Target, a bacterial Activator of Hsp90 ATPase homologue 1/2-like C-terminal domain-containing protein: MAIEFVVSVLIPASPQEIYTAWLSSEGHSQMTGGLATVSAEVGGEFDAWDGYIRGRNLELDYGKRIVQSWRTVEFEEDEADSRIEITLESYGDQTKLYLKHTGLPPHGGQYEQGWVDNYFEPMREYFGGLKTHNLG

Starting binder, a 120-residue nanobody: DVQLVESGGGLVQAGGSLRLSCAASGFTSSDYAMYWGRQAPGKGREWVSGIKGDGSPTAYASSVKGRFTISRDNAKNTLYLQMNNLKPEDTALYYCARLDFIGAILYAYWGQGTQVTVSS

Folding the sequences together gives this model.
Amino acid sequence: MAIEFVVSVLIPASPQEIYTAWLSSEGHSQMTGGLATVSAEVGGEFDAWDGYIRGRNLELDYGKRIVQSWRTVEFEEDEADSRIEITLESYGDQTKLYLKHTGLPPHGGQYEQGWVDNYFEPMREYFGGLKTHNLG
Amino acid sequence: DVQLVESGGGLVQAGGSLRLSCAASGFTSSDYAMYWGRQAPGKGREWVSGIKGDGSPTAYASSVKGRFTISRDNAKNTLYLQMNNLKPEDTALYYCARLDFIGAILYAYWGQGTQVTVSS
């Protein structure tokens, strides 16, 4: 029984800024507060939150779309990686970010709220803080 | 019991340096990434820096990169933050943390913090 969902958020940054931060070890770490090591190349590997999340970049379209395989340490050895697809749409001076998560194992429903709590909220704070500093 | 005890804070003039320590007990610190955070008056907690269990890689908030250095001595179960070229905006309560996911829920273990005050 595969789980899938779509979550979305409005981020006060350009699509290019979000894309670059997501696919940068330092940027990903800064925006979430968890240590990440991220390749910016198709086929490259990543881990986030000190290895809690792991995967590989599957498709990359600069400033528009990121597709990654995705698993956590809670995935069983015989459970295939899930897939995330991030799309970034300009919305005024902000970005509407959509994240579609597919191919999740039966226990994967828990990650829906996890995206909100541990990615979207800290990302809004991080990028919002950058705008405030740029205005000062 | 997981315990984190920060020390080394104080009052320093702008441009000065301080070194913070975080003594960890109740767990083997080399098994975990460790973090420094800070909370300035009237603000929420801000992530400052992180370091993996074996001491590499490290990461820094953009506001402190190039001025602060995180390190650890796993034999002493101790985390450090060397702070150079301090600015008044660095004034905050500094705390170390261990962050764990259990399921999709992030659990945080913080110390009580050590105050850093930078005068102009």

The site combined target helices (Ser25, Glu26, Ser29, Gln30, Gln110, Tyr111, Gly114, Asn118), strands (Ala36, Thr37, Tyr52) and loops (Gly33, Gly34, Leu35, Trp49, Asp50, Glu74). Residues were numbered sequentially along each chain, without an antibody numbering scheme. Each variant was made from, and compared with, the best design so far, called the parent. Every structure and outcome here reflected a computed view of the interface, and none was measured at the bench.

Variant 1, p.Tyr35Leu, was predicted to destabilize the complex severely. In the parent, this CDR1 tyrosine lay against target Gly34 and Leu35 and hydrogen-bonded to the Leu35 backbone. The variant could not be placed reliably on the target. Leucine kept hydrophobic character but lacked the flat ring and the hydroxyl, either of which may have been needed against this loop.

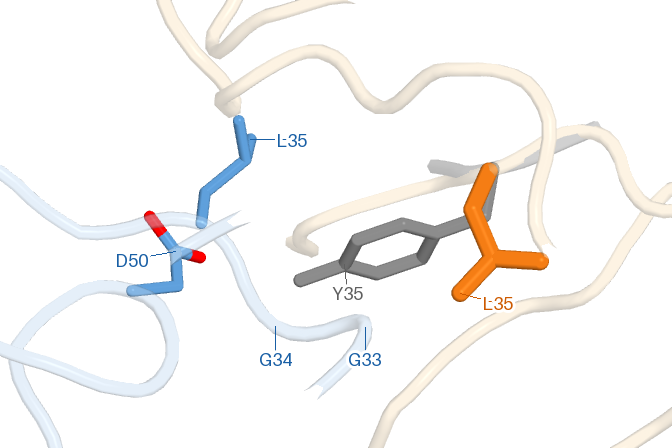
Binder p.Tyr35Leu overlaid on the parent's pose, with the old side chain in gray, the new one in orange, and target Gly33, Gly34, Leu35 and Asp50 in blue. In every panel, a dashed line is a polar contact in that particular model; some don't hold up in repeat predictions, and the text doesn't count them.

For variant 2, p.Leu106Thr, the prediction was a much less stable complex. The parent's CDR3 leucine rested on target Trp49, and with threonine no dependable binding mode emerged. A shorter, more polar side chain probably covered the indole ring poorly.

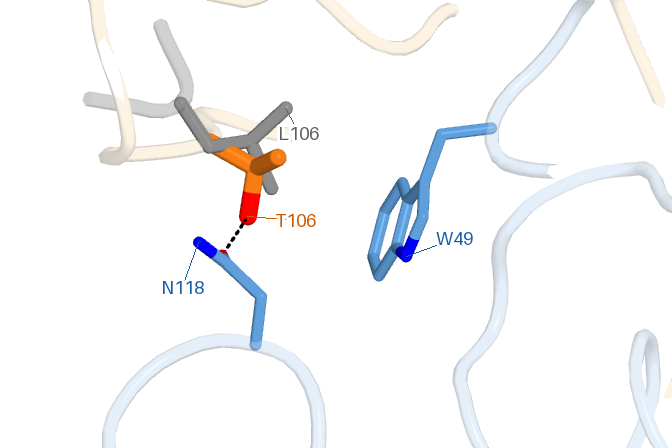
Binder p.Leu106Thr beside target Trp49 and Asn118.

Variant 3 carried p.Gly103Tyr and was predicted to destabilize the complex greatly. Gly103 in CDR3 had used its backbone to hydrogen-bond with target Tyr52 and Glu74. The variant's placement was uncertain, but a bulky ring could have crowded that close approach or disfavored a backbone shape open to glycine.

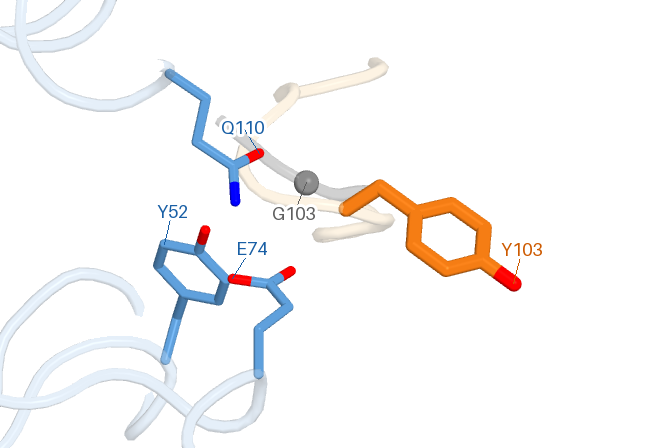
Binder p.Gly103Tyr on the parent's pose, with target Tyr52, Glu74 and Gln110.

Variant 4, p.Ala33Lys/p.Leu106Ile, gave a large predicted destabilization. Binder Ala33 in CDR1 had touched target Asp50 and bonded to it through the backbone, while Leu106 met target Trp49. No trustworthy arrangement remained. Lysine may have been too large despite its complementary charge, or isoleucine wrongly shaped for the ring; the two effects could not be separated.

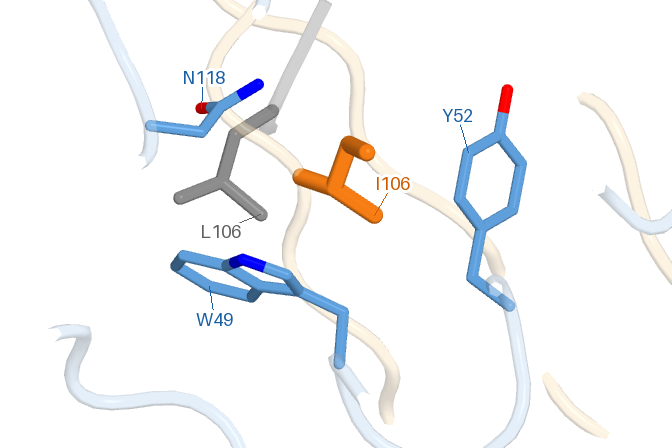
The binder's p.Leu106Ile edit near target Trp49, Tyr52 and Asn118.

In variant 5, p.Ala59Asn was predicted to destabilize the complex sharply. The CDR2 alanine had only grazed target Ser29 and Leu35, and the variant had no well-defined position on the target. Such slight starting contacts did not explain so large a loss.

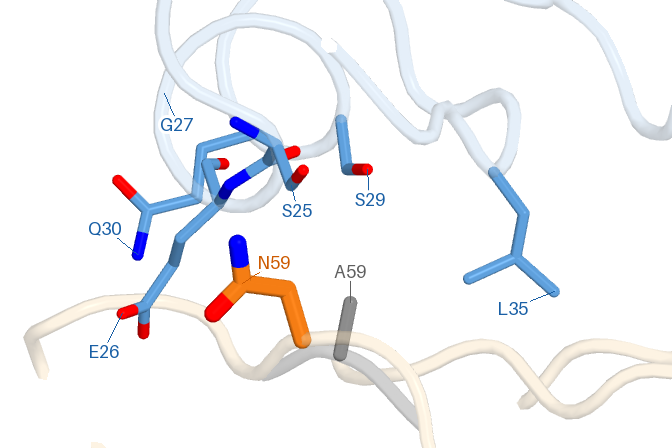
Binder p.Ala59Asn on the parent's pose, among target Ser25, Glu26, Ser29, Gln30 and Leu35.

Variant 6 combined p.Ala33His/p.Phe101Ile, and the modelled complex was far less stable. In the parent, binder Ala33 sat against target Asp50, and Phe101 in CDR3 nestled among target Trp49, Tyr52 and Asn118. The new contacts could not be read with confidence. Crowding by histidine and loss of aromatic packing were both plausible causes.

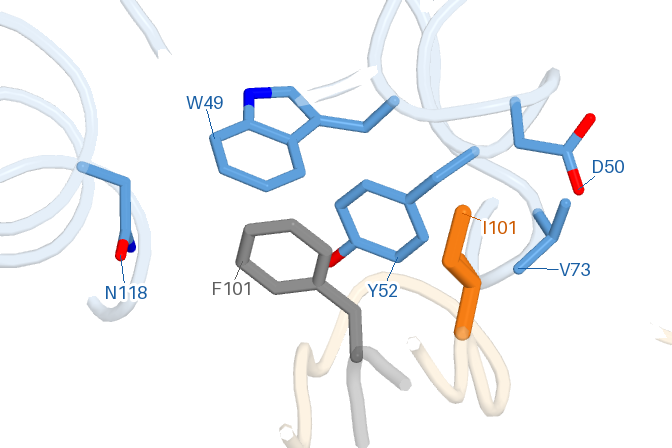
The binder's p.Phe101Ile edit on the parent's pose, with target Trp49, Asp50, Tyr52 and Asn118.

Variant 7, p.Leu106Asn, was predicted to destabilize the complex strongly. Where leucine had pressed on target Trp49, asparagine only brushed Trp49 and Asn118. Binder Leu99 picked up contact with Trp49, while binder Lys52 stopped packing against target Asp50. Leu99 apparently could not make up for the missing nonpolar surface at position 106.

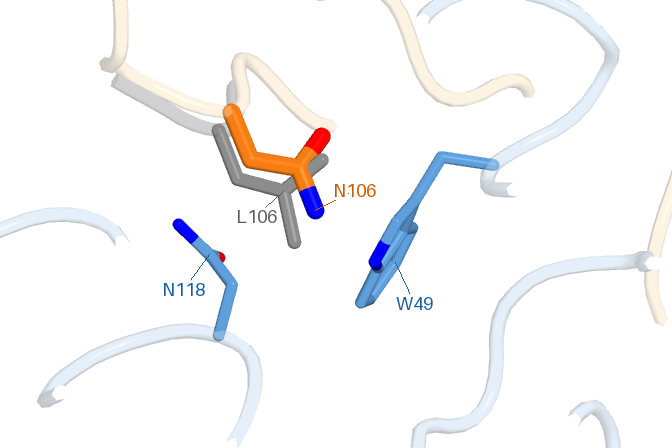
Binder p.Leu106Asn with target Trp49 and Asn118.

With p.Ala33Gly/p.Phe101Asn, variant 8 showed a steep fall in predicted stability and had no settled binding mode. The edits removed the binder's methyl group beside target Asp50 and its phenyl ring beside target Trp49, Tyr52 and Asn118. Lost packing was a likely cause, perhaps with a looser CDR1, though neither edit was tested alone.

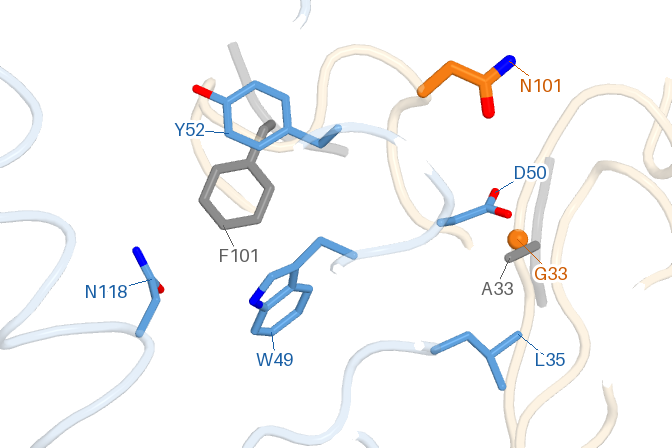
Binder p.Ala33Gly/p.Phe101Asn on the parent's pose, near target Trp49, Asp50, Tyr52 and Asn118.

Variant 9, p.Lys52Pro, was predicted to stabilize the complex and became the parent. The CDR2 lysine had lain against target Leu35 and Asp50 and formed salt bridges with Asp47 and Asp50. Proline kept only the Leu35 contact, and binder Leu99 gained packing on target Trp49. The salt bridges seemed to have been worth little overall, possibly because fixing a flexible lysine and stripping its water offset the attraction.

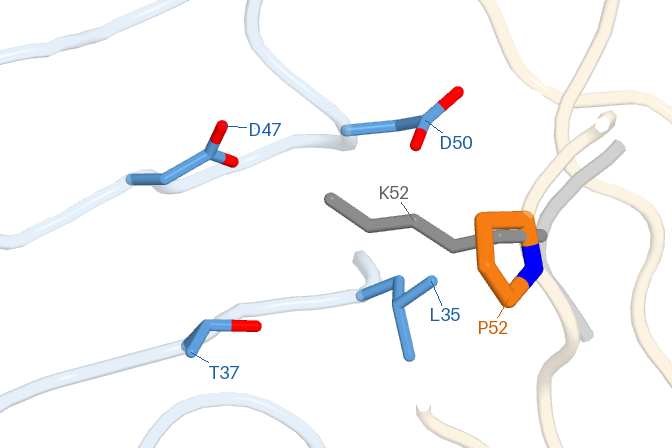
Binder p.Lys52Pro beside target Leu35, Thr37, Asp47 and Asp50.

A large destabilization was predicted for variant 10, p.Leu106Gln. The parent's contact with target Trp49 gave way to an unresolved interface. Glutamine was longer than threonine or asparagine yet also fared badly, which suggested that the trouble at this position was polarity more than reach.

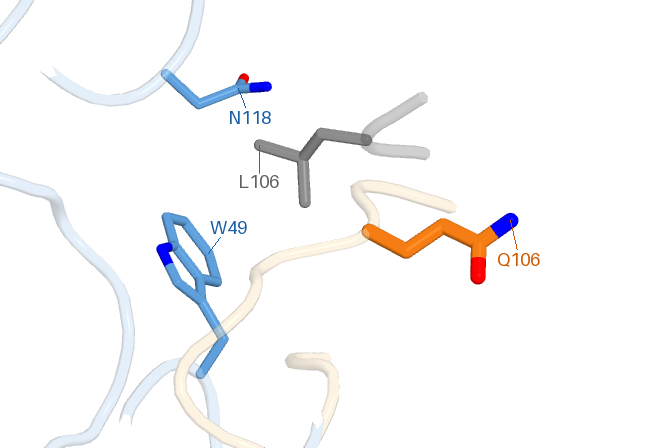
Binder p.Leu106Gln on the parent's pose, with target Trp49 and Asn118.

Variant 11, p.Phe101Tyr/p.Ile102Leu, was predicted to destabilize the complex heavily. Binder Phe101 had packed with target Trp49, Tyr52 and Asn118, whereas Ile102 scarcely reached target Glu74. Although both edits were chemically conservative, no reliable placement was obtained. The added hydroxyl may have fitted poorly, but altered branching at position 102 could also have disturbed CDR3.

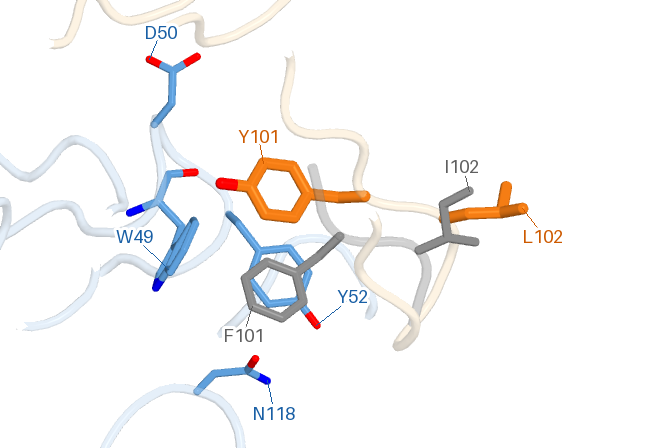
Binder p.Phe101Tyr/p.Ile102Leu on the parent's pose, near target Trp49, Asp50, Tyr52 and Asn118.

Variant 12 introduced p.Pro52Tyr, which stabilized the modelled complex and was carried forward. Proline had met only target Leu35. The binder's new tyrosine packed against target Leu35 and Asp50, hydrogen-bonded to the backbones of Ala36 and Thr37, and bonded to the Thr37 and Asp47 side chains too. Binder Leu99 lost its contact with target Trp49. A ring tipped with a hydroxyl seemed to suit this partly nonpolar, partly polar patch.

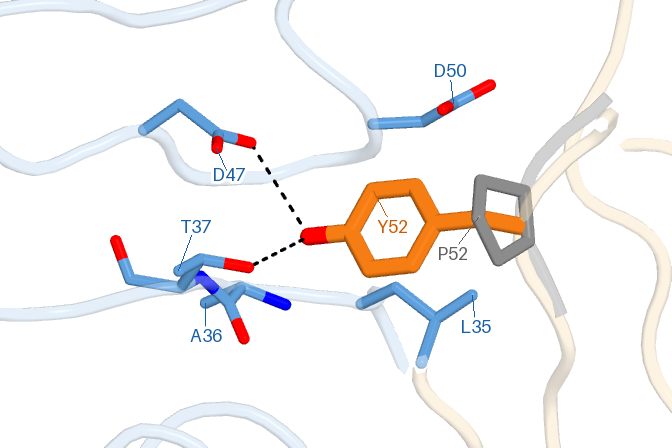
Binder p.Pro52Tyr among target Leu35, Ala36, Thr37, Asp47 and Asp50.

Variant 13, p.Ser29Phe, left predicted stability essentially unchanged. Neither serine nor phenylalanine at this CDR1 position made lasting contact with the target, which probably explained the tolerance for a much larger side chain. The parent was retained.

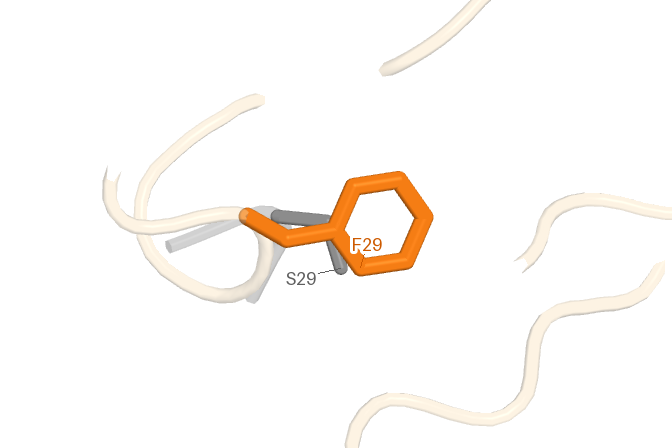
Binder p.Ser29Phe, with no target residue close enough to be drawn.

The paired edits of variant 14, p.Gly103Ser/p.Ala104Ser, were predicted to destabilize the complex severely. In the parent, the backbone of binder Gly103 bonded to target Tyr52 and Glu74, and that of Ala104 to target Gln110 and Asn118. Ala104 also fitted against target Gln110 and Tyr111. The variant's geometry was uncertain. Even small hydroxyl-bearing side chains may have upset this closely held stretch, although either edit could have been responsible.

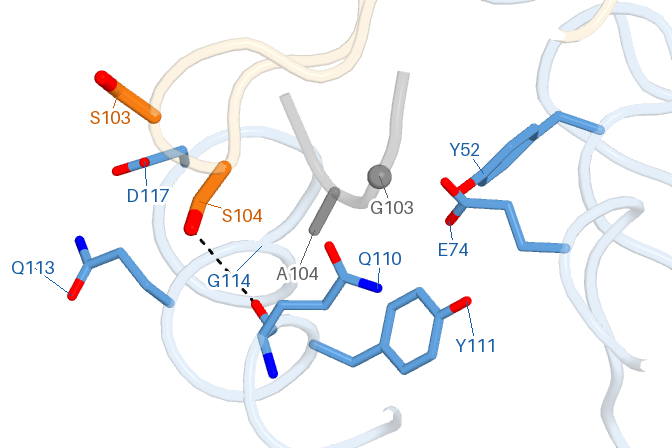
Binder p.Gly103Ser/p.Ala104Ser near target Tyr52, Glu74, Gln110, Tyr111 and Gly114.

In variant 15, p.Gly50Ile made the computed complex much less stable. This CDR2 glycine had been just within reach of target Leu35, and the isoleucine variant found no convincing fit. The sparse contact may have concealed a lack of room for a branched side chain.

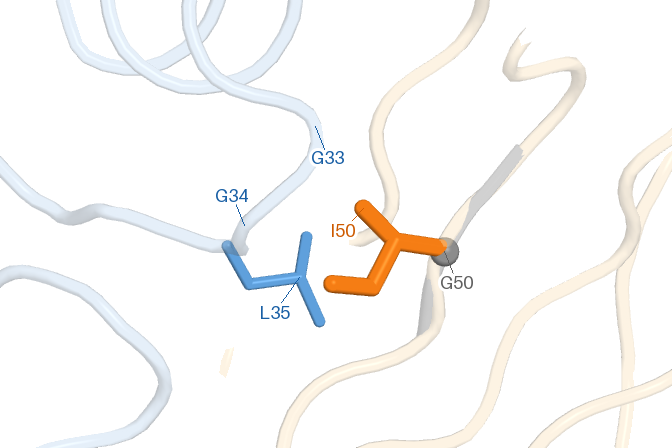
Binder p.Gly50Ile on the parent's pose, beside target Gly33, Gly34 and Leu35.

Variant 16, p.Tyr52Ser/p.Ala59Gln, was predicted to stabilize the complex and replaced the parent. At binder position 52, serine exchanged the tyrosine's broad network for a hydrogen bond to target Asp50. Gln59 went well beyond alanine's light touch, lying along target Ser25, Ser29 and Leu35 and bonding to the Ala36 backbone.

Nearby contacts shifted as well. Target Gln30 gained packing from binder Ala61 and a backbone hydrogen bond from Ser62, while losing the one from Tyr60. Binder Leu99 returned to target Trp49, binder Ala33 lost its backbone bond to target Asp50, and binder Lys65 no longer packed against target Glu26. Glutamine's extra length may have allowed what asparagine could not achieve in variant 5, but the background differed, and the gain could be assigned only to the pair.

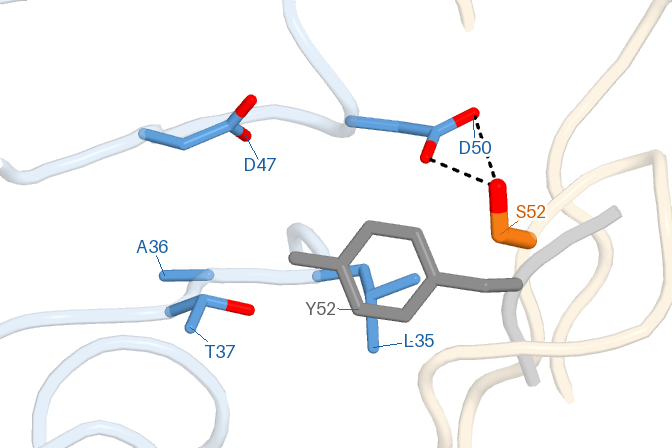
The binder's p.Tyr52Ser edit with target Leu35, Ala36, Thr37, Asp47 and Asp50.

Variant 17, p.Tyr35Lys/p.Phe101Tyr, was predicted to destabilize the complex greatly. Binder Lys35 bonded to the backbone of target Gly33, giving up the tyrosine's hold on Gly34 and Leu35. The ring at binder position 101 kept target Tyr52 but left Trp49 and Asn118 for Val73 and Glu74. Binder Trp47 and Ser52 lost hydrogen bonds to target Gly33 and Asp50, respectively. New contacts from binder Gln59, Leu99 and Leu106 to target Glu26, Asp50 and Tyr52, in that order, apparently did not compensate for disturbing both aromatic positions.

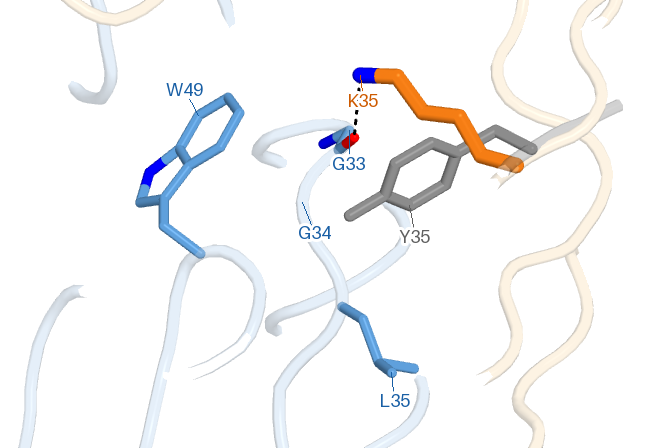
The binder's p.Tyr35Lys edit beside target Gly33, Gly34, Leu35 and Trp49.

The best design overall was variant 16: DVQLVESGGGLVQAGGSLRLSCAASGFTSSDYAMYWGRQAPGKGREWVSGISGDGSPTQYASSVKGRFTISRDNAKNTLYLQMNNLKPEDTALYYCARLDFIGAILYAYWGQGTQVTVSS

It differed from the start by p.Lys52Ser/p.Ala59Gln and was predicted to form a far more stable complex, with a confidently modelled interface.

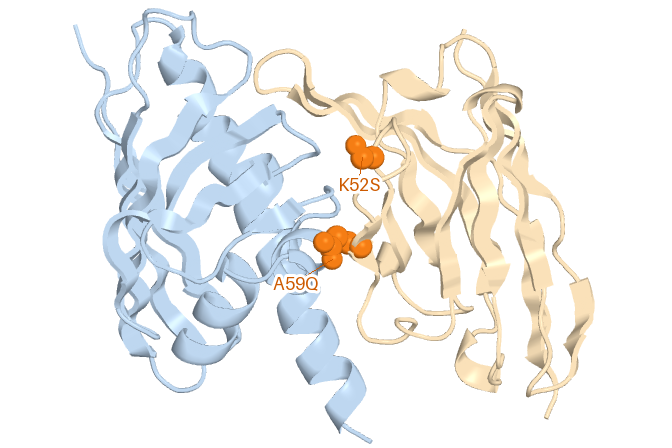
The whole final complex, with the target in pale blue, the binder in pale orange, and binder Ser52 and Gln59 as orange spheres.

Against this target, the predictions favored aromatic and hydrophobic anchors: binder Tyr35 on the target's Gly34–Leu35 loop, Phe101 among target Trp49, Tyr52 and Asn118, and Leu106 on target Trp49. They also favored small residues at close approaches, namely binder Gly50 by target Leu35, and Gly103 and Ala104 where the CDR3 backbone bonded to target Tyr52, Glu74, Gln110 and Asn118. Binder Ala33 likewise stayed small beside target Asp50, although positions 33, 101 and 104 were changed only in paired edits. Framework Trp47, Ala61, Ser62 and Lys65 engaged the target from Glu26 to Gly33 and were never varied.

The predicted gains lay in CDR2. Position 52 did better with the uncharged residues tried than with lysine, despite the nearby target aspartates, and the preferred combination was Ser52 with a long, neutral Gln59 reaching the backbone of target Ala36. The predictions argued against polar residues at binder position 106, bulk at 50 or 103, asparagine at 59, and loss of the tyrosine at 35.